User: The target is a glutaredoxin family protein from Nevskiaceae.

Target sequence: MATADFILLGRPECHLCEDFEAELRAHWPADGALQLRVADVDDRGEWRMRYGARIPVLLDADGEVALEGRFDLQRWQAVCARVQNRGG

Starting nanobody, numbered sequentially along the chain: QVQLVESGGGLVQPGGSLRLSCAASGFTIGDYLMYWVRQAPGKGPEWLSHMSRRGGRTKYTDSVKGRFTISRDNAKNTLYLQMNSLKPDDTAVYYCVAVLGEYSSELYWGQGTQVTVSS

Predicted complex (target, then binder):
Amino acid sequence: MATADFILLGRPECHLCEDFEAELRAHWPADGALQLRVADVDDRGEWRMRYGARIPVLLDADGEVALEGRFDLQRWQAVCARVQNRGG
Amino acid sequence: QVQLVESGGGLVQPGGSLRLSCAASGFTIGDYLMYWVRQAPGKGPEWLSHMSRRGGRTKYTDSVKGRFTISRDNAKNTLYLQMNSLKPDDTAVYYCVAVLGEYSSELYWGQGTQVTVSS
Repeated sequence: MATADFILLGRPECHLCEDFEAELRAHWPADGALQLRVADVDDRGEWRMRYGARIPVLLDADGEVALEGRFDLQRWQAVCARVQNRGG
Repeated sequence: QVQLVESGGGLVQPGGSLRLSCAASGFTIGDYLMYWVRQAPGKGPEWLSHMSRRGGRTKYTDSVKGRFTISRDNAKNTLYLQMNSLKPDDTAVYYCVAVLGEYSSELYWGQGTQVTVSS
């Protein structure tokens, strides 16, 4: 099973979720160091209970919310910078 | 078998127009998030435009907004990029890209088509 560094939670019919996904993929680091998984929030009961009313939600490897709502490039760049500084 | 084949590239003068096609097989193009991406020599990829699943919502990067139009013909299983008011800076290889899986490693790229804008 592939391990993901970030998981983006959403639903298929969620326009805001798809807009977020499209922007995130377009600004994903090209170097291959990070893996994104895009998943349905309803695939797990704990995801649905915690995040179902909040989607889109981007979770980091620790399960913490890194971004949510609308994609913001500056906030994404800050997230990437934090991951780089915490690596290792 | 999944296949994406871009066509319609070529040499065109500044101010000209081209229409790129991306013929897909092995999947139904309207069910997946699709992009046009270009790569100029010595530069990283530039993600120009996307079309959302089913409903066909579109977005564009600022550098092409107003000049390029993404569209889809579901009956022909084909994605298009209409490029107008072309500039030398638009010179690049143009790819269509399909998001076929849940992981970032599961993007499928076509072979690309060369667009050259030169006087």

All structures and outcomes here are computed predictions, with no experimental check.

What does L107->M do in the binder's CDR3?

Expert: Predicted binding is stronger. L107 only grazes the target's R25, whereas M107 rests against it, probably because the longer, flexible side chain reaches farther. This design becomes the reference.

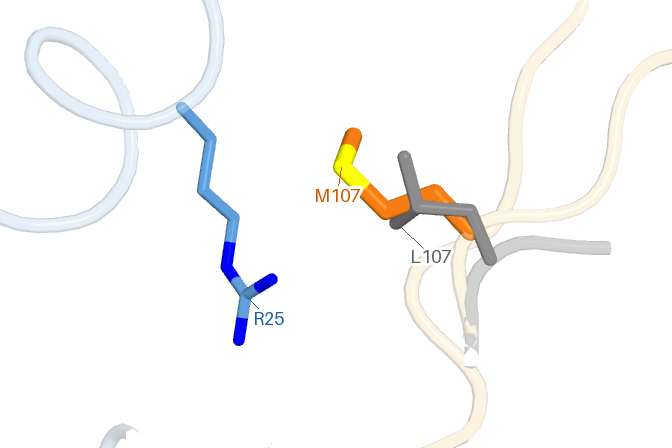
L107->M beside target R25, with the old side chain gray, the new one orange and target residues blue. Only one of the repeated predictions is pictured each time, with dashes for its possible hydrogen bonds; the discussion ignores those that don't recur across predictions.

User: And S104->K, in the same loop?

Expert: It is expected to hurt badly. S104 hydrogen-bonds to the target's Q35 and pairs backbone to backbone with L36, on a target strand. K104 holds no lasting contact, and binder residues 102 and 103 also lose contacts along that strand. Lysine may be too long to fit here.

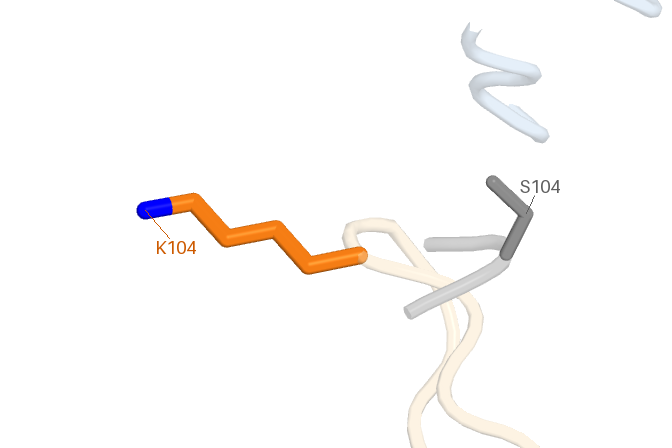
S104->K, with the old binder overlaid on the new pose and no target residue near enough to draw.

User: What about G30->S + S52->H + Y103->W + S104->N?

Expert: This design is superior by the score and becomes the reference. In CDR1, position 30 stays off the target. In CDR2, H52 keeps serine's contact with target E18, adds H15 and hydrogen-bonds to D19, which the binder's H50 and K59 now also reach. In CDR3, W103 spreads over target A2, T3, A4, L36 and R37, while N104 adds contact with W28 and a hydrogen bond to the L34 backbone. Binder R57 and S105 lose hydrogen bonds. This design alone cannot show which substitution deserves credit.

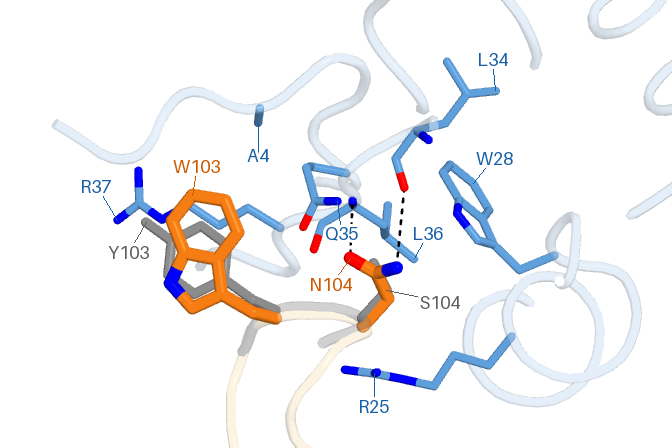
Y103->W and S104->N with target A4, R25, W28, L34, Q35, L36 and R37.

User: What happens on going back with N104->S?

Expert: Predicted binding is about the same, so the reference keeps N104. Serine gives up the bond to target L34 but still touches W28 and bonds to the L36 backbone. Asparagine therefore seems to contribute little to the preceding gain.

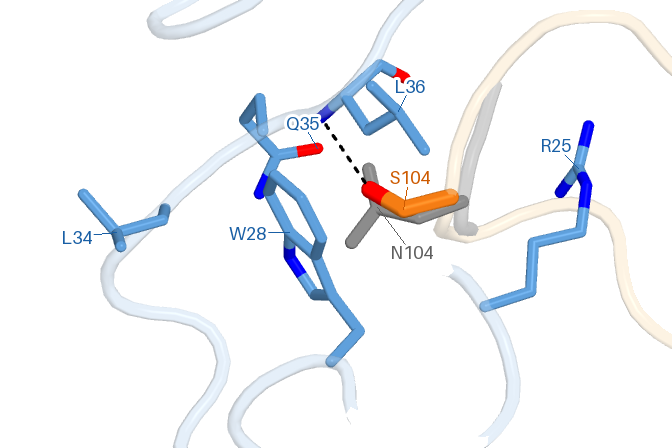
N104->S with target R25, W28, L34, Q35 and L36.

User: How does E102->Y fare in CDR3?

Expert: It is roughly level by the score and is not kept. E102 lies against the target's R37 and forms a salt bridge with it. Tyrosine loses both interactions but retains the backbone pairing with V38, suggesting the salt bridge is dispensable.

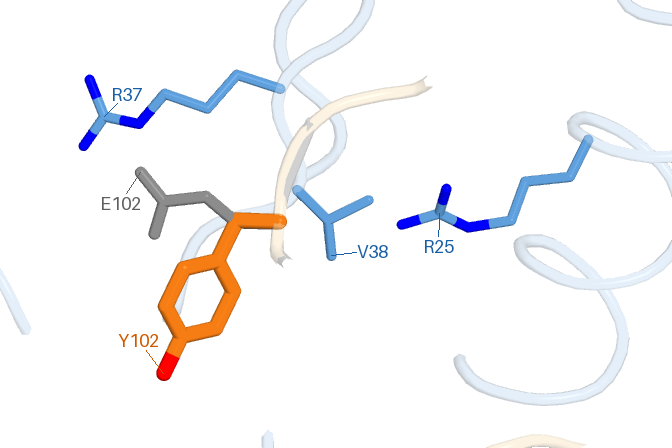
E102->Y with target R25, R37 and V38.

User: And R54->I in CDR2?

Expert: Predicted binding is much weaker. R54 only brushes target P12, while isoleucine sits against P12 and E13. However, binder H50 loses its bond to target D19, and H52 lets go of H15 while gaining a bond to E18. The new contact may pull the loop out of place, and removing a positive charge near an acidic surface may also cost.

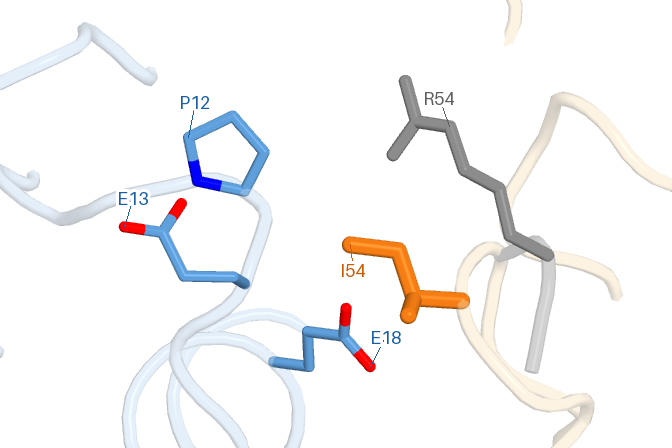
R54->I with target P12, E13 and E18.

User: What does N104->D do?

Expert: This is expected to be a far weaker binder. Aspartate is nearly asparagine's shape, yet the hydrogen bonds to the target's L34 and L36 backbone vanish, leaving only glancing contacts. Unlike asparagine or serine, its charged side chain cannot donate a hydrogen bond, and it would plausibly repel backbone carbonyls.

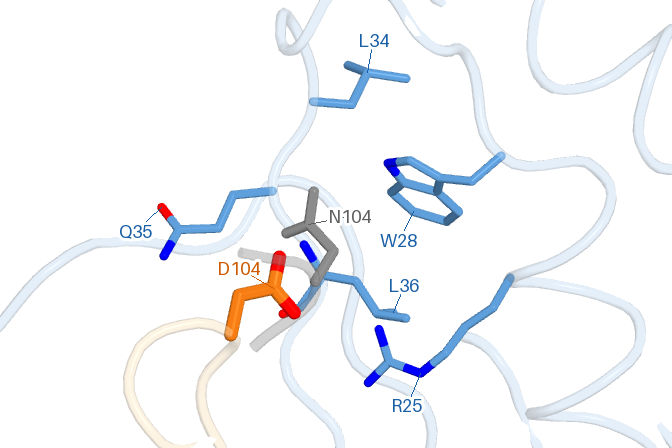
N104->D with target R25, W28, L34, Q35 and L36.

User: What about L33->T in CDR1?

Expert: The design is far inferior by the score. L33 sits against E21 and A22 on a target helix. With threonine, the binder cannot be placed reliably, so its contacts are unknown. A shorter, more polar side chain may leave that spot poorly filled.

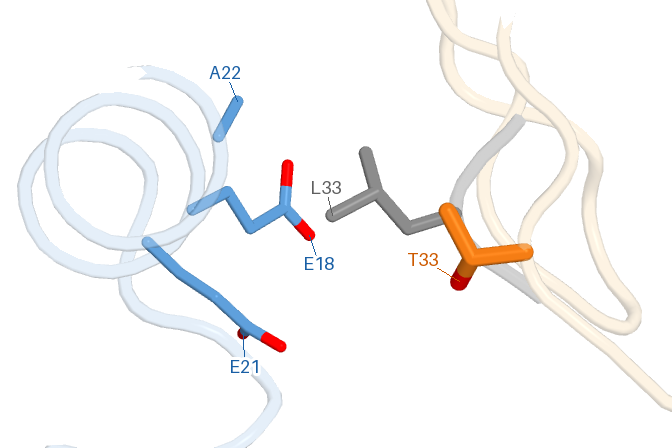
L33->T with target E18, E21 and A22.

User: And L33->I?

Expert: It is also expected to hurt greatly. Isoleucine still touches target E21 and A22, while binder K59 stops resting on D19 and gains a salt bridge with E23. These contacts hardly explain the size of the loss, though branching close to the backbone, shared with threonine, may fit poorly.

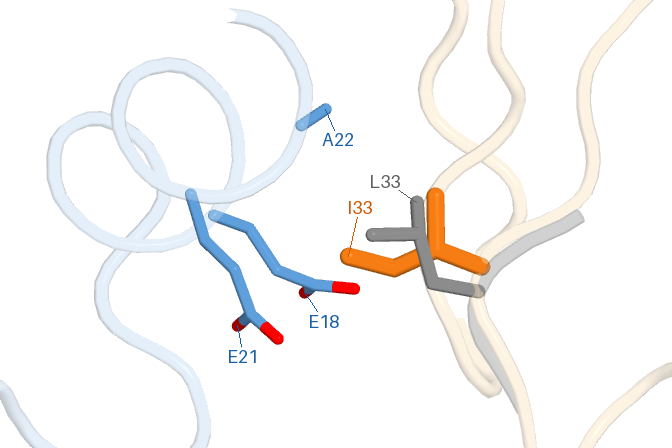
L33->I with target E18, E21 and A22.

User: How about H50->M + E102->W + N104->A + M107->A?

Expert: Predicted binding is far weaker, with no dependable binding pose. The substitutions remove side chains that engage the target's D19 and A22, R37, the L34 and L36 backbone, and R25, respectively. No single one can be blamed.

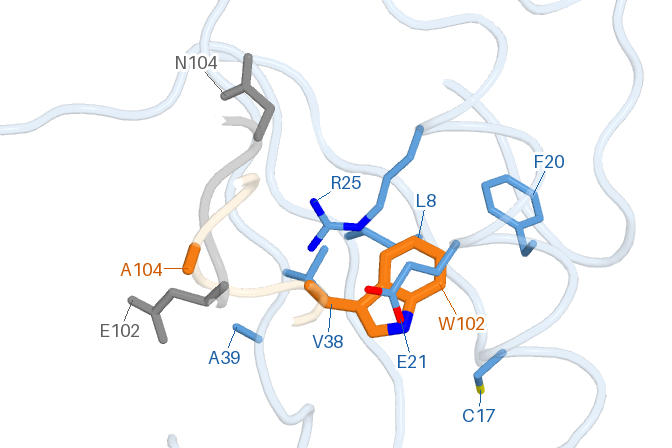
E102->W and N104->A, overlaid on the reference pose, with target L8, C17, F20, E21, R25, V38 and A39.

User: What does V99->Q do in CDR3?

Expert: It is much inferior by the score. Both side chains touch target R25, but that arginine's hydrogen bond moves from the backbone of binder G101 to that of E102. Binder K59 also leaves target D19 for E23. The longer, polar glutamine seems to shift an arrangement that compact valine supports.

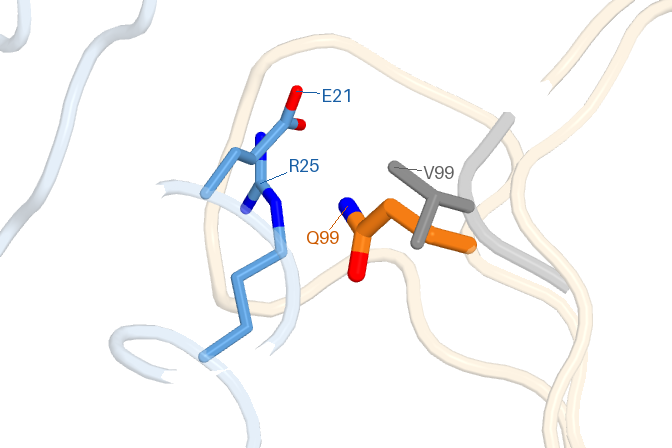
V99->Q with target E21 and R25.

User: And G101->D?

Expert: A much weaker binder is expected. G101 hydrogen-bonds through its backbone to target R25, whereas aspartate scarcely reaches R25 despite its opposite charge. Binder N104 picks up a bond to R25 and S105 meets target W28, but E102 loses R37 and K59 loses its salt bridge with D19. The added side chain appears to rearrange CDR3.

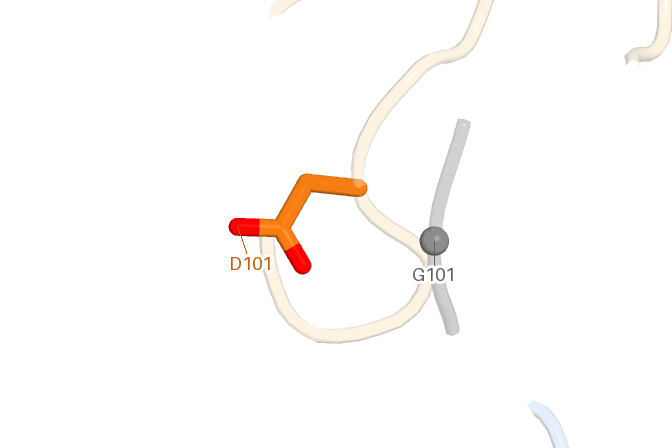
G101->D, with no target residue near enough to draw.

User: What happens with H52->Y in CDR2?

Expert: Predicted binding is much weaker. Tyrosine still bonds to target D19 and adds bonds to the E18 and D19 backbone, but trades H15 for A22. Although binder R57 gains interactions, H50 loses its bond to D19 and R53 loses its backbone bond and close contact with E18. The larger ring probably displaces its neighbors.

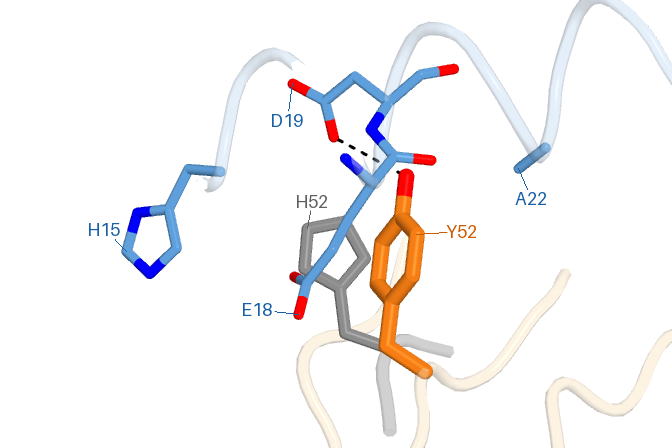
H52->Y with target H15, E18, D19 and A22.

User: And the reversion H52->S?

Expert: It is expected to hurt, though less severely. Serine hardly reaches target E18 and D19 and loses H15. Binder R57 gains a bond to the H15 backbone and a salt bridge with E18, apparently without making up the loss. This suggests that H52 contributes to the gain from the combination that introduced it.

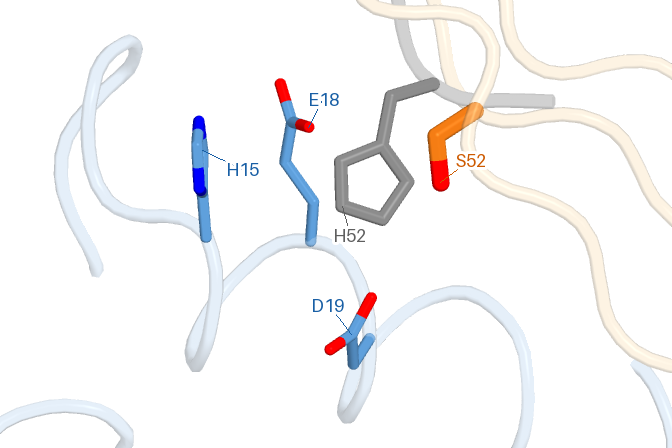
H52->S with target H15, E18 and D19.

User: What about L33->I + R57->T + W103->F + M107->D?

Expert: The design is far inferior by the score, and its pose is too uncertain to read. In the reference, these positions touch the target's E21 and A22, H15, the patch around A4 and R37, and R25, respectively. L33->I is very costly by itself, so little can be concluded about the others.

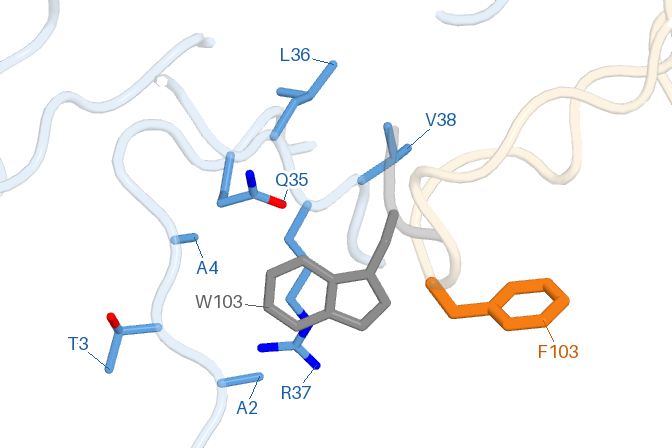
W103->F, overlaid on the reference pose, with target A2, T3, A4, Q35, L36, R37 and V38.

User: How does H52->N fare?

Expert: It is expected to be a much weaker binder. Asparagine keeps the contact with target E18 and the bond to D19 but loses H15. Binder H50 also loses its bond to D19, and framework W47 its bond to the target's A26 backbone. Histidine's ring shape seems to matter beyond its hydrogen bonding.

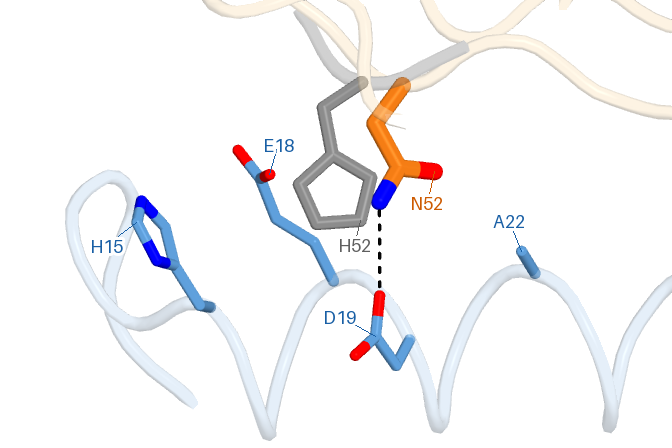
H52->N with target H15, E18, D19 and A22.

User: What does E102->V do?

Expert: Predicted binding is stronger, and this becomes the reference. Like tyrosine, valine gives up target R37 and retains the backbone pairing with V38, so contacts alone do not explain the gain. Valine's preference for an extended backbone may steady that pairing.

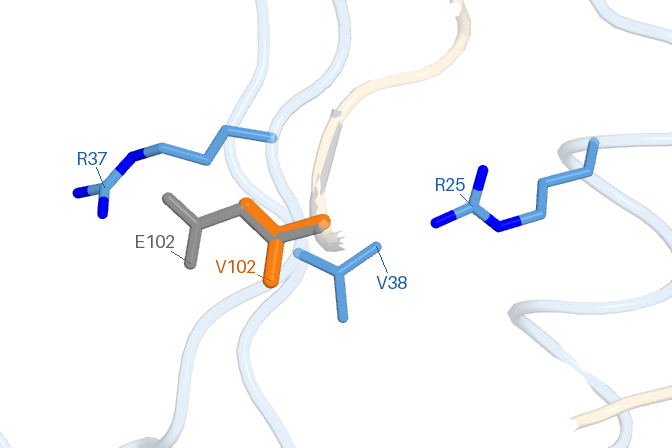
E102->V with target R25, R37 and V38.

User: And L33->N?

Expert: It is expected to hurt substantially, and no reliable pose emerges. Asparagine branches where leucine does but is polar. Together with threonine and isoleucine, this suggests that the spot against target E21 and A22 needs both leucine's shape and its hydrophobicity.

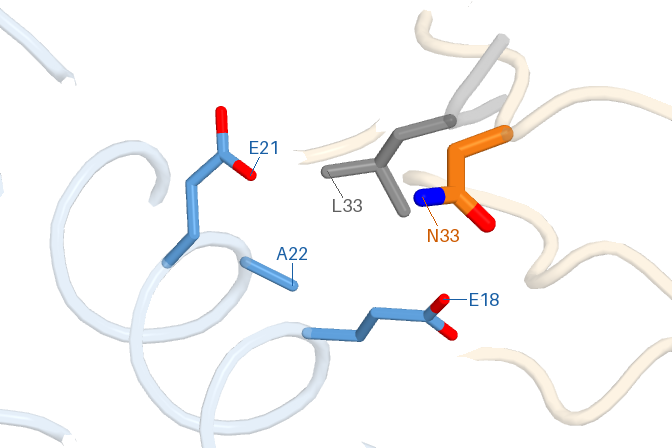
L33->N with target E18, E21 and A22.

User: What about G101->S?

Expert: The design is far inferior by the score. The backbone bond to target R25 survives, so the contacts offer no explanation. Since aspartate is also costly here, the loop may need a conformation that only glycine adopts easily.

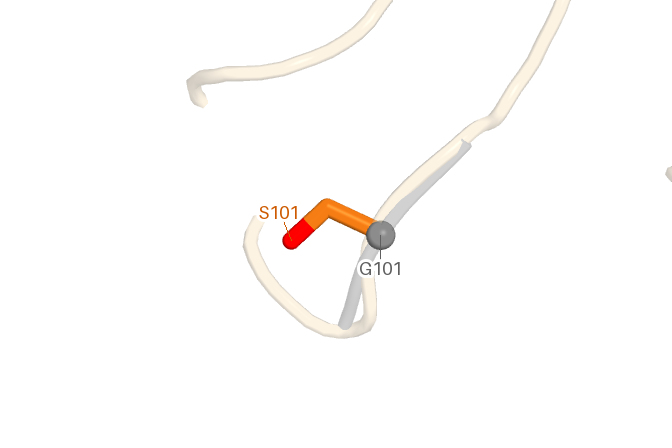
G101->S, with no target residue near enough to draw.

User: Which design is best overall?

Expert: The one carrying G30->S + S52->H + E102->V + Y103->W + S104->N + L107->M. It is far superior to the start by the score, and its interface is predicted with confidence.

Final sequence: QVQLVESGGGLVQPGGSLRLSCAASGFTISDYLMYWVRQAPGKGPEWLSHMHRRGGRTKYTDSVKGRFTISRDNAKNTLYLQMNSLKPDDTAVYYCVAVLGVWNSEMYWGQGTQVTVSS

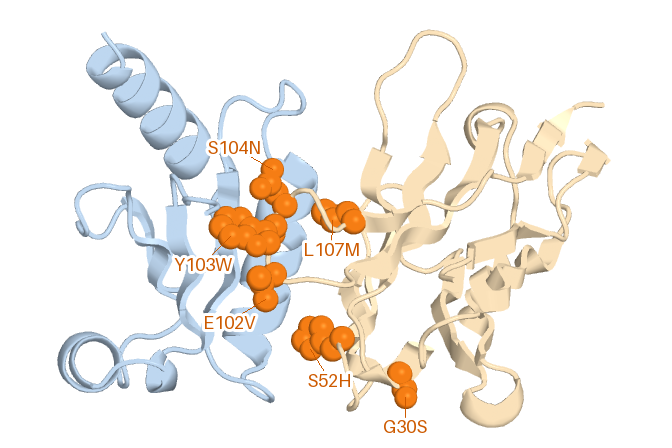
The final complex, with the target pale blue, the binder pale orange and side chains that differ from the start as orange spheres.

User: What does this target want from a binder?

Expert: The predictions favor a binder that grips the target helix from H15 to A26 while pairing CDR3 with the strand from Q35 to V38.

Along the helix, they favor leucine at binder position 33 against target E21 and A22, and histidine at 52 against H15, E18 and D19. Binder H50, R53 and K59 complement the acidic residues, and Y35 and W47 bond to the helix backbone, though none of these is tested alone. Around target R25, the preference is for compact valine at 99, glycine at 101 and methionine at 107.

Along the strand, backbone pairing appears to count for more than charge pairing. Valine is favored at binder position 102, and a small, neutral hydrogen-bond donor, asparagine or serine, at 104. Tryptophan at 103 covers a broad patch, but its own contribution is not isolated.

The predictions disfavor lysine or aspartate at 104, a side chain at 101, glutamine at 99, isoleucine at 54, and every replacement tried for L33 or H52. A substitution that adds local contacts can still weaken predicted binding when its neighbors lose theirs.